Nanobody variants against phosphoglycerate mutase

The target is phosphoglycerate mutase from the Terrabacteria group: MGKKLYLVRHGETQFNVEHRVQGWCDSPLTARGREQARTVGRYFEERGIAFDHVYCSTSERASDTLELMTSMPYTRLRGLKEMNFGKLEGLPDYLCAKTPEECVSYYLPFGGDSSDWVRDRMVETLTQVMSQEGHERVLAVSHGGANYNFLRAVYHAAKEELARGWGNCLILVFDFEDGVFSFEQAIRLE

The starting nanobody, numbered sequentially rather than by an antibody scheme, is: EVQLVESGGGVVQPGGSLRLSCAASGFTKSLHIMYWYRQAAGIERELIARITRQGELDYVDSVKGRFTISRDNSENTMYLQMNSLRAEDTGLYYCAKIGYVEEDDPLSYIWGQGTLVTVSS

Folding the sequences together gives this model.
Amino acid sequence: MGKKLYLVRHGETQFNVEHRVQGWCDSPLTARGREQARTVGRYFEERGIAFDHVYCSTSERASDTLELMTSMPYTRLRGLKEMNFGKLEGLPDYLCAKTPEECVSYYLPFGGDSSDWVRDRMVETLTQVMSQEGHERVLAVSHGGANYNFLRAVYHAAKEELARGWGNCLILVFDFEDGVFSFEQAIRLE
Amino acid sequence: EVQLVESGGGVVQPGGSLRLSCAASGFTKSLHIMYWYRQAAGIERELIARITRQGELDYVDSVKGRFTISRDNSENTMYLQMNSLRAEDTGLYYCAKIGYVEEDDPLSYIWGQGTLVTVSS
């Protein structure tokens, strides 16, 4: 049996509700965001899904989400942070790129990241995590853009999956074998 | 100790060819993505080629069709075959990879020392 990664988008935050750009800047979970996280925790418990190791982004919204899902000790990784949107951080999100393809270069003039950099660091980070001994079932909490950029690196139909909804606390499940990820499923509890 | 060592640089005439190598040692984990960068005098390093462990390739437009990146995963070695060299290809060529991801540490590259390529008539 190969290893498994459960990659989860953090719960709803104030900036999600306000439609504000939220990459490296941060805002608190809403009451709904906290309940979303608890629902994910219950889902894992009810299905007998247990983890050996647990990780999250260094953003507080990610660790807050994770702490509502599990009581396990966890490690925060800067490699799991959201895309940096540069000067657009905190501004209304209608200013953002309109398509995933535009994200390769759109934010660069604002001092933000290329989505190709986000893809590469997410793949490298999660490959390093999953390659460790004793990492048979791993939970990681990251962000919407970061998780999509990871998915598009390992799954040919990532855009179709995005179109099915990319909500807070979306769970993506991956198999990992011989240094290679493959997408298993998305779990949408809402 | 993680190390990247480039070799194969030298002086060549326009239209010539060179093959660069990057040997990686000291890694206890699978290497996934490796890169070639180059730096001309007075300019920041630029990404020129990228290869994943599975063989996915990307090139900057200025080298497409002239340069070929490849890797030998069993030897942890990456190569850059450079054909139809031009004067503007002159520069210091580096291999790189993303370093080990630590909790609060900034994500950074591990760089080789560089190998010099001079294209002159």
């Amino acid at each position: 049996m190969g290893k498994k990664l459960y990659l989860v988008r953090h719960g709803e935050t104030q900036f999600n509700v306000e439609h504000r750009v939220q990459g490296w800047c941060d805002s608190p979970l809403t009451a709904r965001g906290r309940e979303q996280a608890r629902t994910v925790g219950r889902y894992f418990e009810e299905r007998g899904i247990a983890f050996d190791h647990v990780y999250c982004s260094t953003s507080e919204r990610a660790s807050d989400t994770l702490e509502l899902m599990t009581s396990m000790p966890y490690t925060r990784l800067r490699g799991l942070k959201e895309m940096n949107f540069g000067k657009l951080e905190g501004l209304p999100d209608y200013l953002c790129a309109k398509t995933p393809e535009e994200c390769v270069s759109y934010y660069l003039p604002f001092g933000g990241d290329s989505s190709d950099w986000v893809r590469d660091r997410m793949v490298e980070t999660l490959t390093q995590v999953m390659s460790q001994e004793g990492h048979e079932r791993v939970l990681a909490v990251s962000h919407g853009g970061a998780n999509y950029n990871f998915l598009r690196a390992v799954y040919h139909a990532a855009k179709e999956e995005l179109a099915r909804g990319w909500g807070n606390c979306l769970i993506l499940v991956f198999d990992f074998e011989d240094g290679v990820f493959s997408f298993e499923q998305a779990i949408r509890l809402e | 100790e993680v190390q990247l060592v480039e070799s194969g640089g030298g002086v060549v005439q326009p239209g010539g060819s060179l093959r660069l190598s990057c040997a990686a040692s000291g890694f206890t984990k699978s290497l996934h993505i490796m890169y070639w960068y180059r730096q001309a005098a007075g300019i920041e390093r630029e990404l020129i080629a990228r290869i994943t462990r599975q063989g996915e390739l990307d090139y900057v437009d200025s080298v497409k069709g002239r340069f070929t990146i490849s890797r030998d995963n069993s030897e942890n070695t990456m190569y850059l075959q450079m054909n139809s060299l031009r004067a503007e290809d002159t520069g210091l060529y580096y291999c790189a990879k993303i370093g080990y991801v630590e909790e609060d540490d900034p994500l950074s590259y591990i760089w080789g020392q560089g190998t010099l390529v001079t294209v002159s008539s």

All structures and binding effects described here are computed predictions, not measurements.

1. Q: What happens when the starting nanobody takes R50Q in CDR2, with I98W and V101L in CDR3? A: The candidate is predicted to diminish binding, so the start remains the current lead. There, Arg50 forms a salt bridge with target Asp120, Ile98 rests against target Trp117, Asp120 and Glu124, and Val101 meets target Leu77, Thr125 and Gln128. Losing the charge or fitting in a bulky tryptophan could be costly, but the candidate has no reliable pose to check.

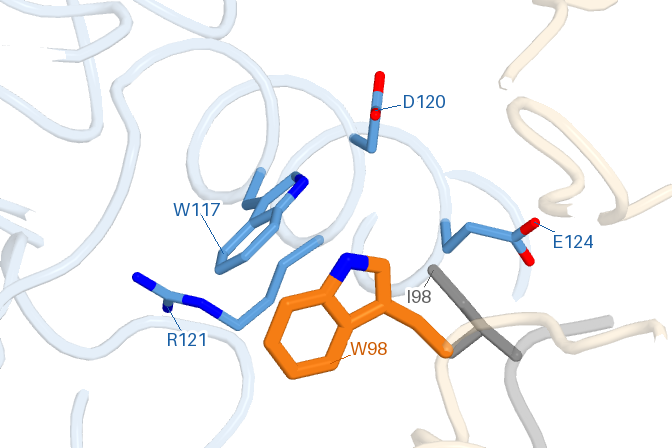
I98W is shown near target Trp117, Asp120, Arg121 and Glu124, with the old side chain gray, the new one orange and target residues blue. Each close-up shows one of several predicted models, with close polar atoms joined by dashes; the description keeps to bonds found in a majority of the models.

2. Q: How does I33V in CDR1 fare alongside G99N and D104I in CDR3? A: Together they are predicted to diminish binding and are dropped. In the current lead, Ile33 touches target Asp120, the Gly99 backbone hydrogen-bonds to target Gln128, and Asp104 pairs with target Arg76. The new contacts are uncertain, though valine has less reach, asparagine allows less backbone freedom, and isoleucine cannot form a salt bridge.

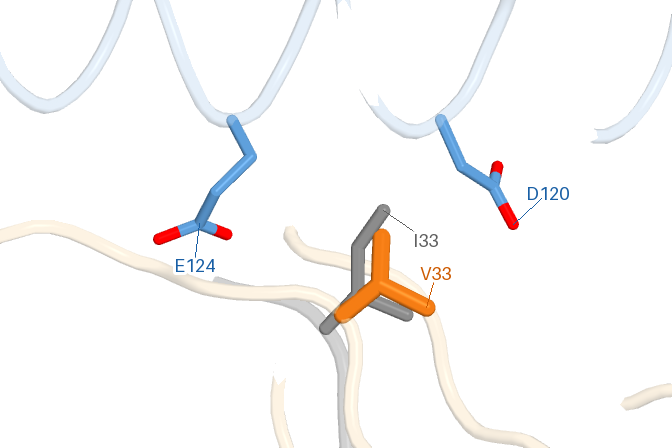
I33V is overlaid on the earlier pose beside target Asp120 and Glu124.

3. Q: What about R53T in CDR2 with K97P in CDR3? A: Predicted binding diminishes, and the current lead stands. Its Arg53 only grazes target Gly179, whereas Lys97 makes a salt bridge with target Glu124. Proline removes that charge and constrains the base of the loop. This is a plausible cause, but the edits are not separated and the candidate cannot be placed with confidence.

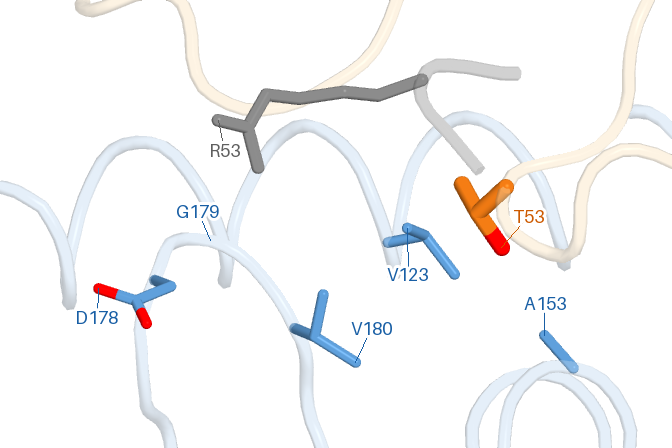
R53T is overlaid on the earlier pose near target Val123, Ala153, Asp178, Gly179 and Val180.

4. Q: What follows from I33L in CDR1 plus V101S and L107I in CDR3? A: This set is predicted to diminish binding and is not kept. Before the edits, Ile33 lies against target Asp120, Val101 against target Leu77, Thr125 and Gln128, and Leu107 against target Trp117 and Arg121. No dependable pose emerges afterward. Serine offers less nonpolar surface, and exchanging leucine and isoleucine moves a branch point, so poorer packing is possible.

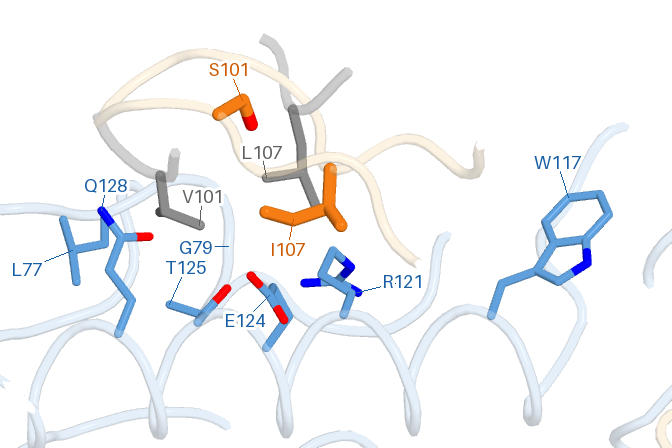
L107I and V101S appear with target residues including Leu77, Trp117, Arg121, Thr125 and Gln128.

5. Q: What does the CDR3 edit Y100D do alone? A: It is predicted to diminish binding, leaving the current lead in place. Binder Tyr100 leans on target Gln128, while the placement of Asp100 is unresolved. In this version of the loop, a short, charged side chain may be a poor substitute for the ring's broad surface.

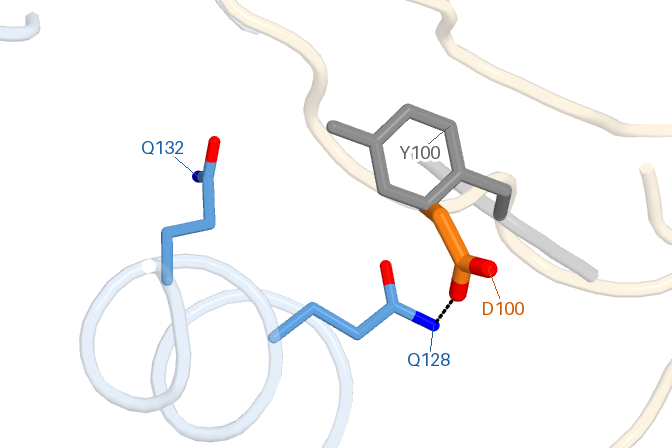
Y100D is shown with target Gln128 and Gln132.

6. Q: Suppose CDR3 takes two histidines, I98H and Y100H? A: The pair is predicted to diminish binding and is set aside. Ile98 ordinarily fits against target Trp117, Asp120 and Glu124, and Tyr100 against target Gln128. A flat, polar histidine may fill the isoleucine's space poorly, although without a trustworthy pose either edit could be responsible.

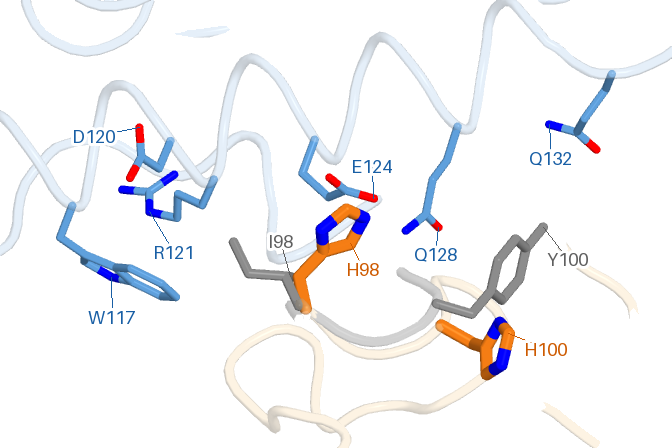
I98H and Y100H are overlaid on the earlier pose near target residues including Trp117, Asp120, Glu124 and Gln128.

7. Q: How do Y35H in CDR1 and I98Y in CDR3 compare with the current lead? A: They are predicted to diminish binding, so neither is retained. Both original residues meet target Asp120, Tyr35 through a hydrogen bond and Ile98 through packing. Histidine may fall short of that bond, and tyrosine may crowd the space beside target Trp117. The modelled complex is too uncertain to tell.

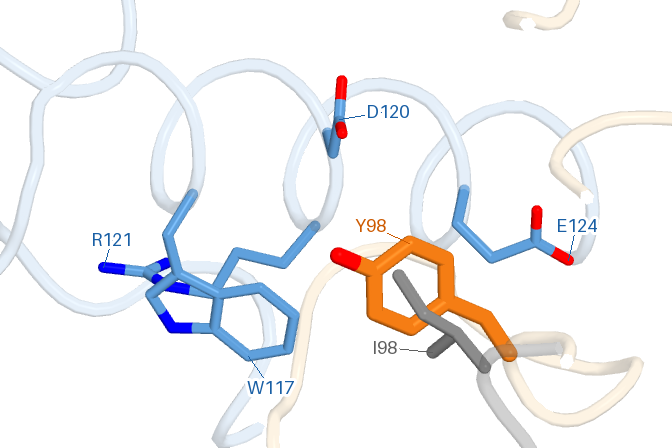
I98Y is overlaid on the earlier pose among target Trp117, Asp120, Arg121 and Glu124.

8. Q: What comes of K29L in CDR1 with Y100D and D105G in CDR3? A: The combination is predicted to boost binding and becomes the current lead. Where Asp105 only brushes target Arg78, Gly105 makes a backbone hydrogen bond to it, perhaps helped by glycine's flexibility. Binder position 29 has no stable contact before or after, and Asp100 gives up the tyrosine's contact with target Gln128. Elsewhere, target Glu124 gains a hydrogen bond from binder His32 and packing from Ile33, but loses its salbridge partner Lys97. Binder His32 and Arg50 also stop packing against target Val123 and Asp120, respectively. Since Y100D alone is unfavorable, its companions apparently offset or alter its effect.

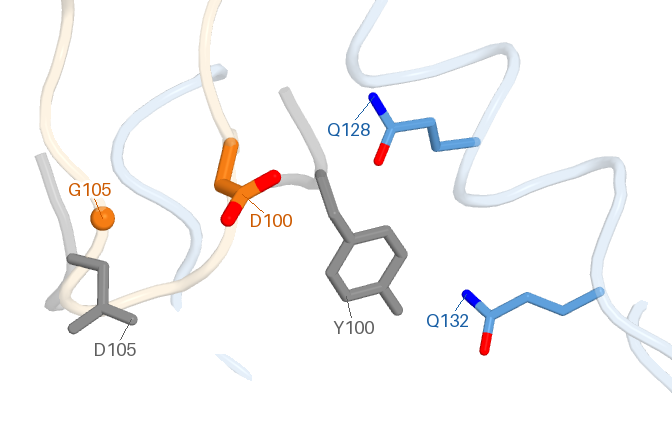
D105G and Y100D are shown with target Gln128 and Gln132.

9. Q: With those edits in place, what do R50Y and Q54Y in CDR2 and I98A in CDR3 bring? A: They are predicted to diminish binding sharply and are discarded. In the current lead, Arg50 pairs with target Asp120 despite the like charge of target Arg119 nearby, Gln54 skims target Gly179 and Val180, and Ile98 still meets target Trp117, Asp120 and Glu124. The candidate has no convincing pose. Losing a salt bridge and most of the isoleucine's surface at once could explain the large drop.

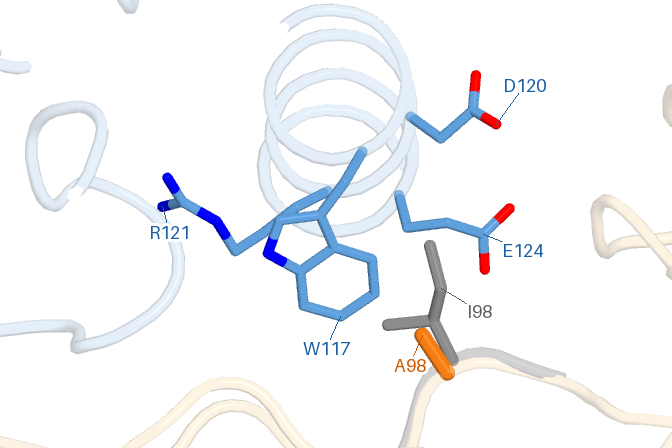
I98A is overlaid on the earlier pose with target Trp117, Asp120, Arg121 and Glu124.

10. Q: What if CDR3 takes V101I, G105D and S108E? A: Binding is predicted to diminish greatly, and the current lead is unchanged. Its Val101 contacts target Thr125, Gly105 bonds to target Arg78, and Ser108 lightly touches target Trp117. Restoring aspartate may disfavor the backbone bond, and two more negative charges may strain an already acidic loop. With the new arrangement unresolved, both ideas remain inferences.

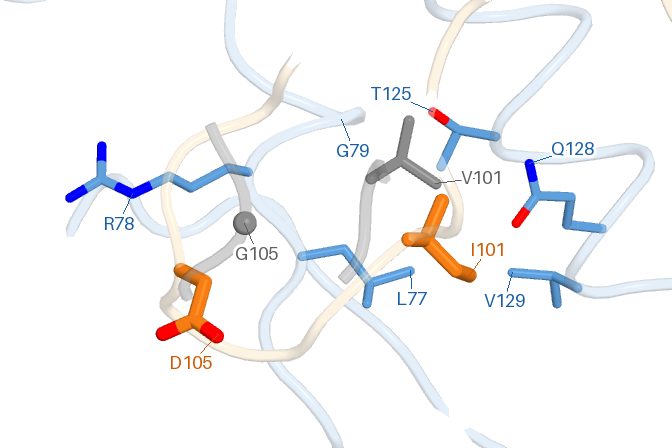
V101I and G105D appear with target residues including Leu77, Arg78, Thr125 and Gln128.

11. Q: Where do R53D in CDR2 and D104G in CDR3 take the design? A: They are predicted to diminish binding steeply and are left behind. In the current lead, Arg53 rests on target Thr127 and Asp104 makes only glancing contact with target Arg78. Aspartate's charge may suit the Thr127 site poorly, or two consecutive glycines may loosen CDR3 too much. No reliable pose distinguishes these possibilities.

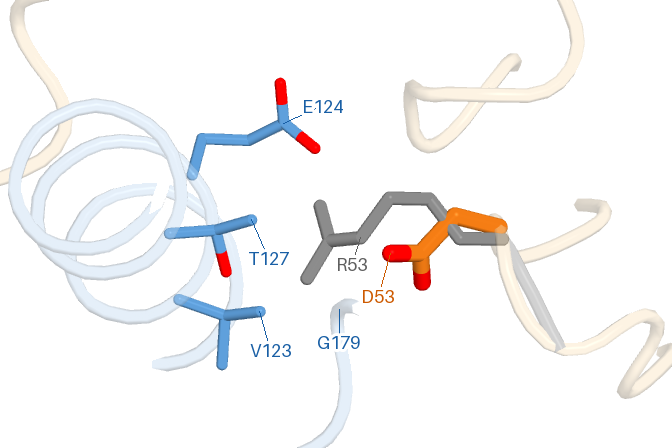
R53D is overlaid on the earlier pose near target Val123, Glu124, Thr127 and Gly179.

12. Q: And R53N in CDR2 together with V101L in CDR3? A: This candidate is predicted to boost binding greatly and becomes the current lead. Asn53 replaces arginine's packing with hydrogen bonds to target Thr127 and the backbone of target Gly179, a role that suits a compact, neutral amide able to both donate and accept. The longer Leu101 keeps valine's contact with target Thr125 and also reaches Gln128. Binder His32 gains contact with that glutamine too, and Asp104 gains packing and a salt bridge with target Arg78. Meanwhile, Gly105 loses its bond to that arginine and Ile33 its packing against target Glu124. Neither edit is tested alone, so the credit belongs to the pair.

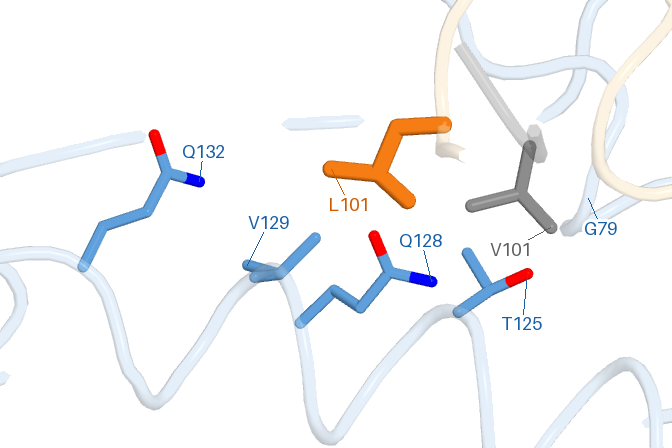
V101L is shown with target Gly79, Thr125, Gln128, Val129 and Gln132.

13. Q: What is the effect of R50Q in CDR2 and P106Q in CDR3? A: Predicted binding diminishes sharply, so both are rejected. The current lead uses Arg50 for the salt bridge to target Asp120 and sets Pro106 against target Gly79. Glutamine supplies neither the charge of one nor the rigidity of the other. Either loss could matter, and the new contacts cannot be assigned.

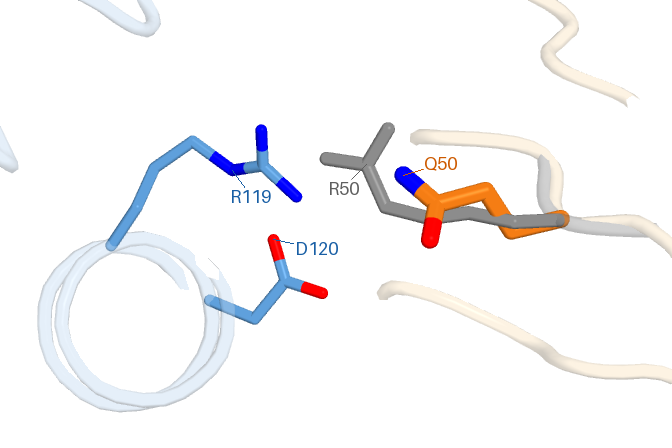
R50Q is overlaid on the earlier pose beside target Arg119 and Asp120.

14. Q: How does the single CDR3 edit E103P turn out? A: It is predicted to diminish binding and is not carried forward. Glu103 just brushes target Arg78, while Pro103 makes faint contacts with target Thr58, Arg76, Leu77 and Arg78. Nearby, binder Asp104 loses its packing and salt bridge with target Arg78, and Pro106 loses its packing against target Gly79. Proline probably reshapes the loop at its neighbors' expense.

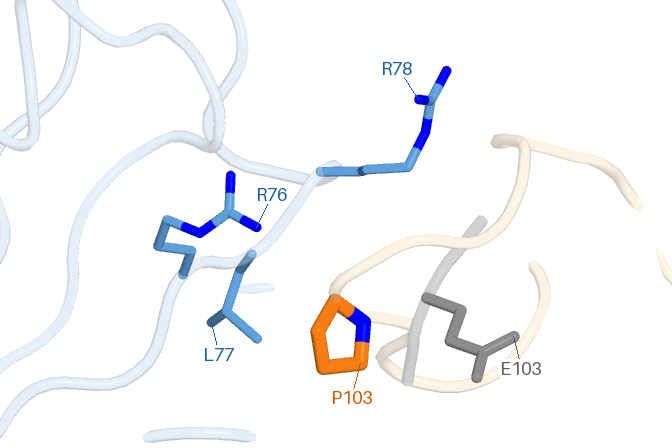
E103P is shown near target Arg76, Leu77 and Arg78, with the old binder overlaid on the new pose.

15. Q: What does L107D in CDR3 do by itself? A: The edit is predicted to boost binding and joins the current lead. Leu107 lies against target Trp24 and Arg78, whereas Asp107 hydrogen-bonds to target Trp117, whose ring NH can donate to a carboxylate. Binder Gln54 gains contact with target Val154 and Phe181, and Lys97 recovers its salt bridge with target Glu124. These gains seem to outweigh the like charge of target Asp113 near Asp107, the loss of Ile33's backbone bond to target Glu124, and Leu101's departure from target Thr125 and Gln128. One edit can shift contacts in all three loops.

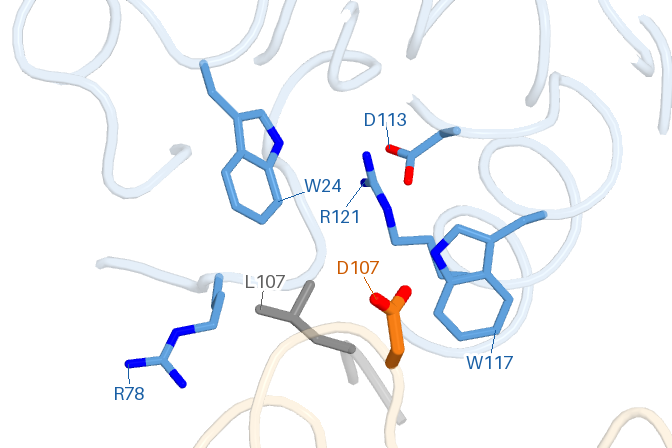
L107D is shown with target Trp24, Arg78, Asp113, Trp117 and Arg121.

The best design overall is candidate 15, carrying K29L, R53N, Y100D, V101L, D105G and L107D. Its interface is confidently modelled, and its edits together are predicted to boost binding greatly over the start.

Its sequence is: EVQLVESGGGVVQPGGSLRLSCAASGFTLSLHIMYWYRQAAGIERELIARITNQGELDYVDSVKGRFTISRDNSENTMYLQMNSLRAEDTGLYYCAKIGDLEEDGPDSYIWGQGTLVTVSS

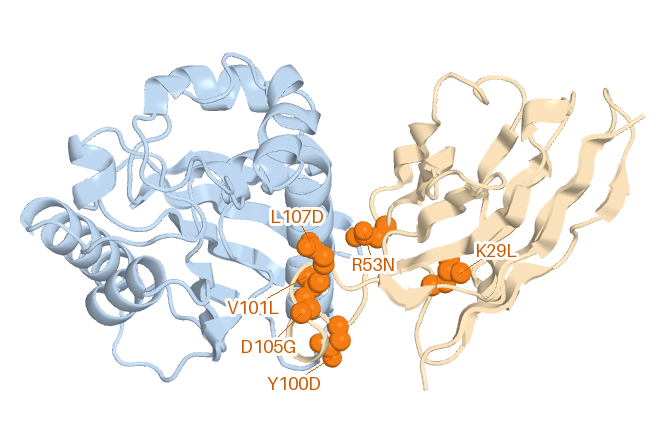
The whole final complex shows the target in pale blue and the binder in pale orange, with side chains that differ from the start as orange spheres.

What does this target want from a binder? The predictions favor positive and hydrogen-bonding partners for its acidic helix: binder Arg50 and Tyr35 for target Asp120, and binder Lys97 and His32 for target Glu124. Branched nonpolar side chains supply the packing, Ile33 against target Asp120 and Val123, and Ile98 against both acids and target Trp117. That tryptophan also takes a hydrogen bond from binder Asp107 and packing from Leu101 and Tyr109.

In CDR2, the predictions favor neutral amides, with Asn53 bonding to target Thr127 and Gly179, and Gln54 to the backbone of target Phe181. In CDR3, they favor a loop shape that reaches target Arg78 and Gly79, contacts that binder Leu101 and Glu102 share in the final design.

The predictions argue against proline at binder position 103 and against Y100D alone in the starting loop. They also discourage removing the charge of binder Arg50 or Lys97 and replacing Ile98 with an aromatic residue or alanine, though those warnings rest on candidates with several edits.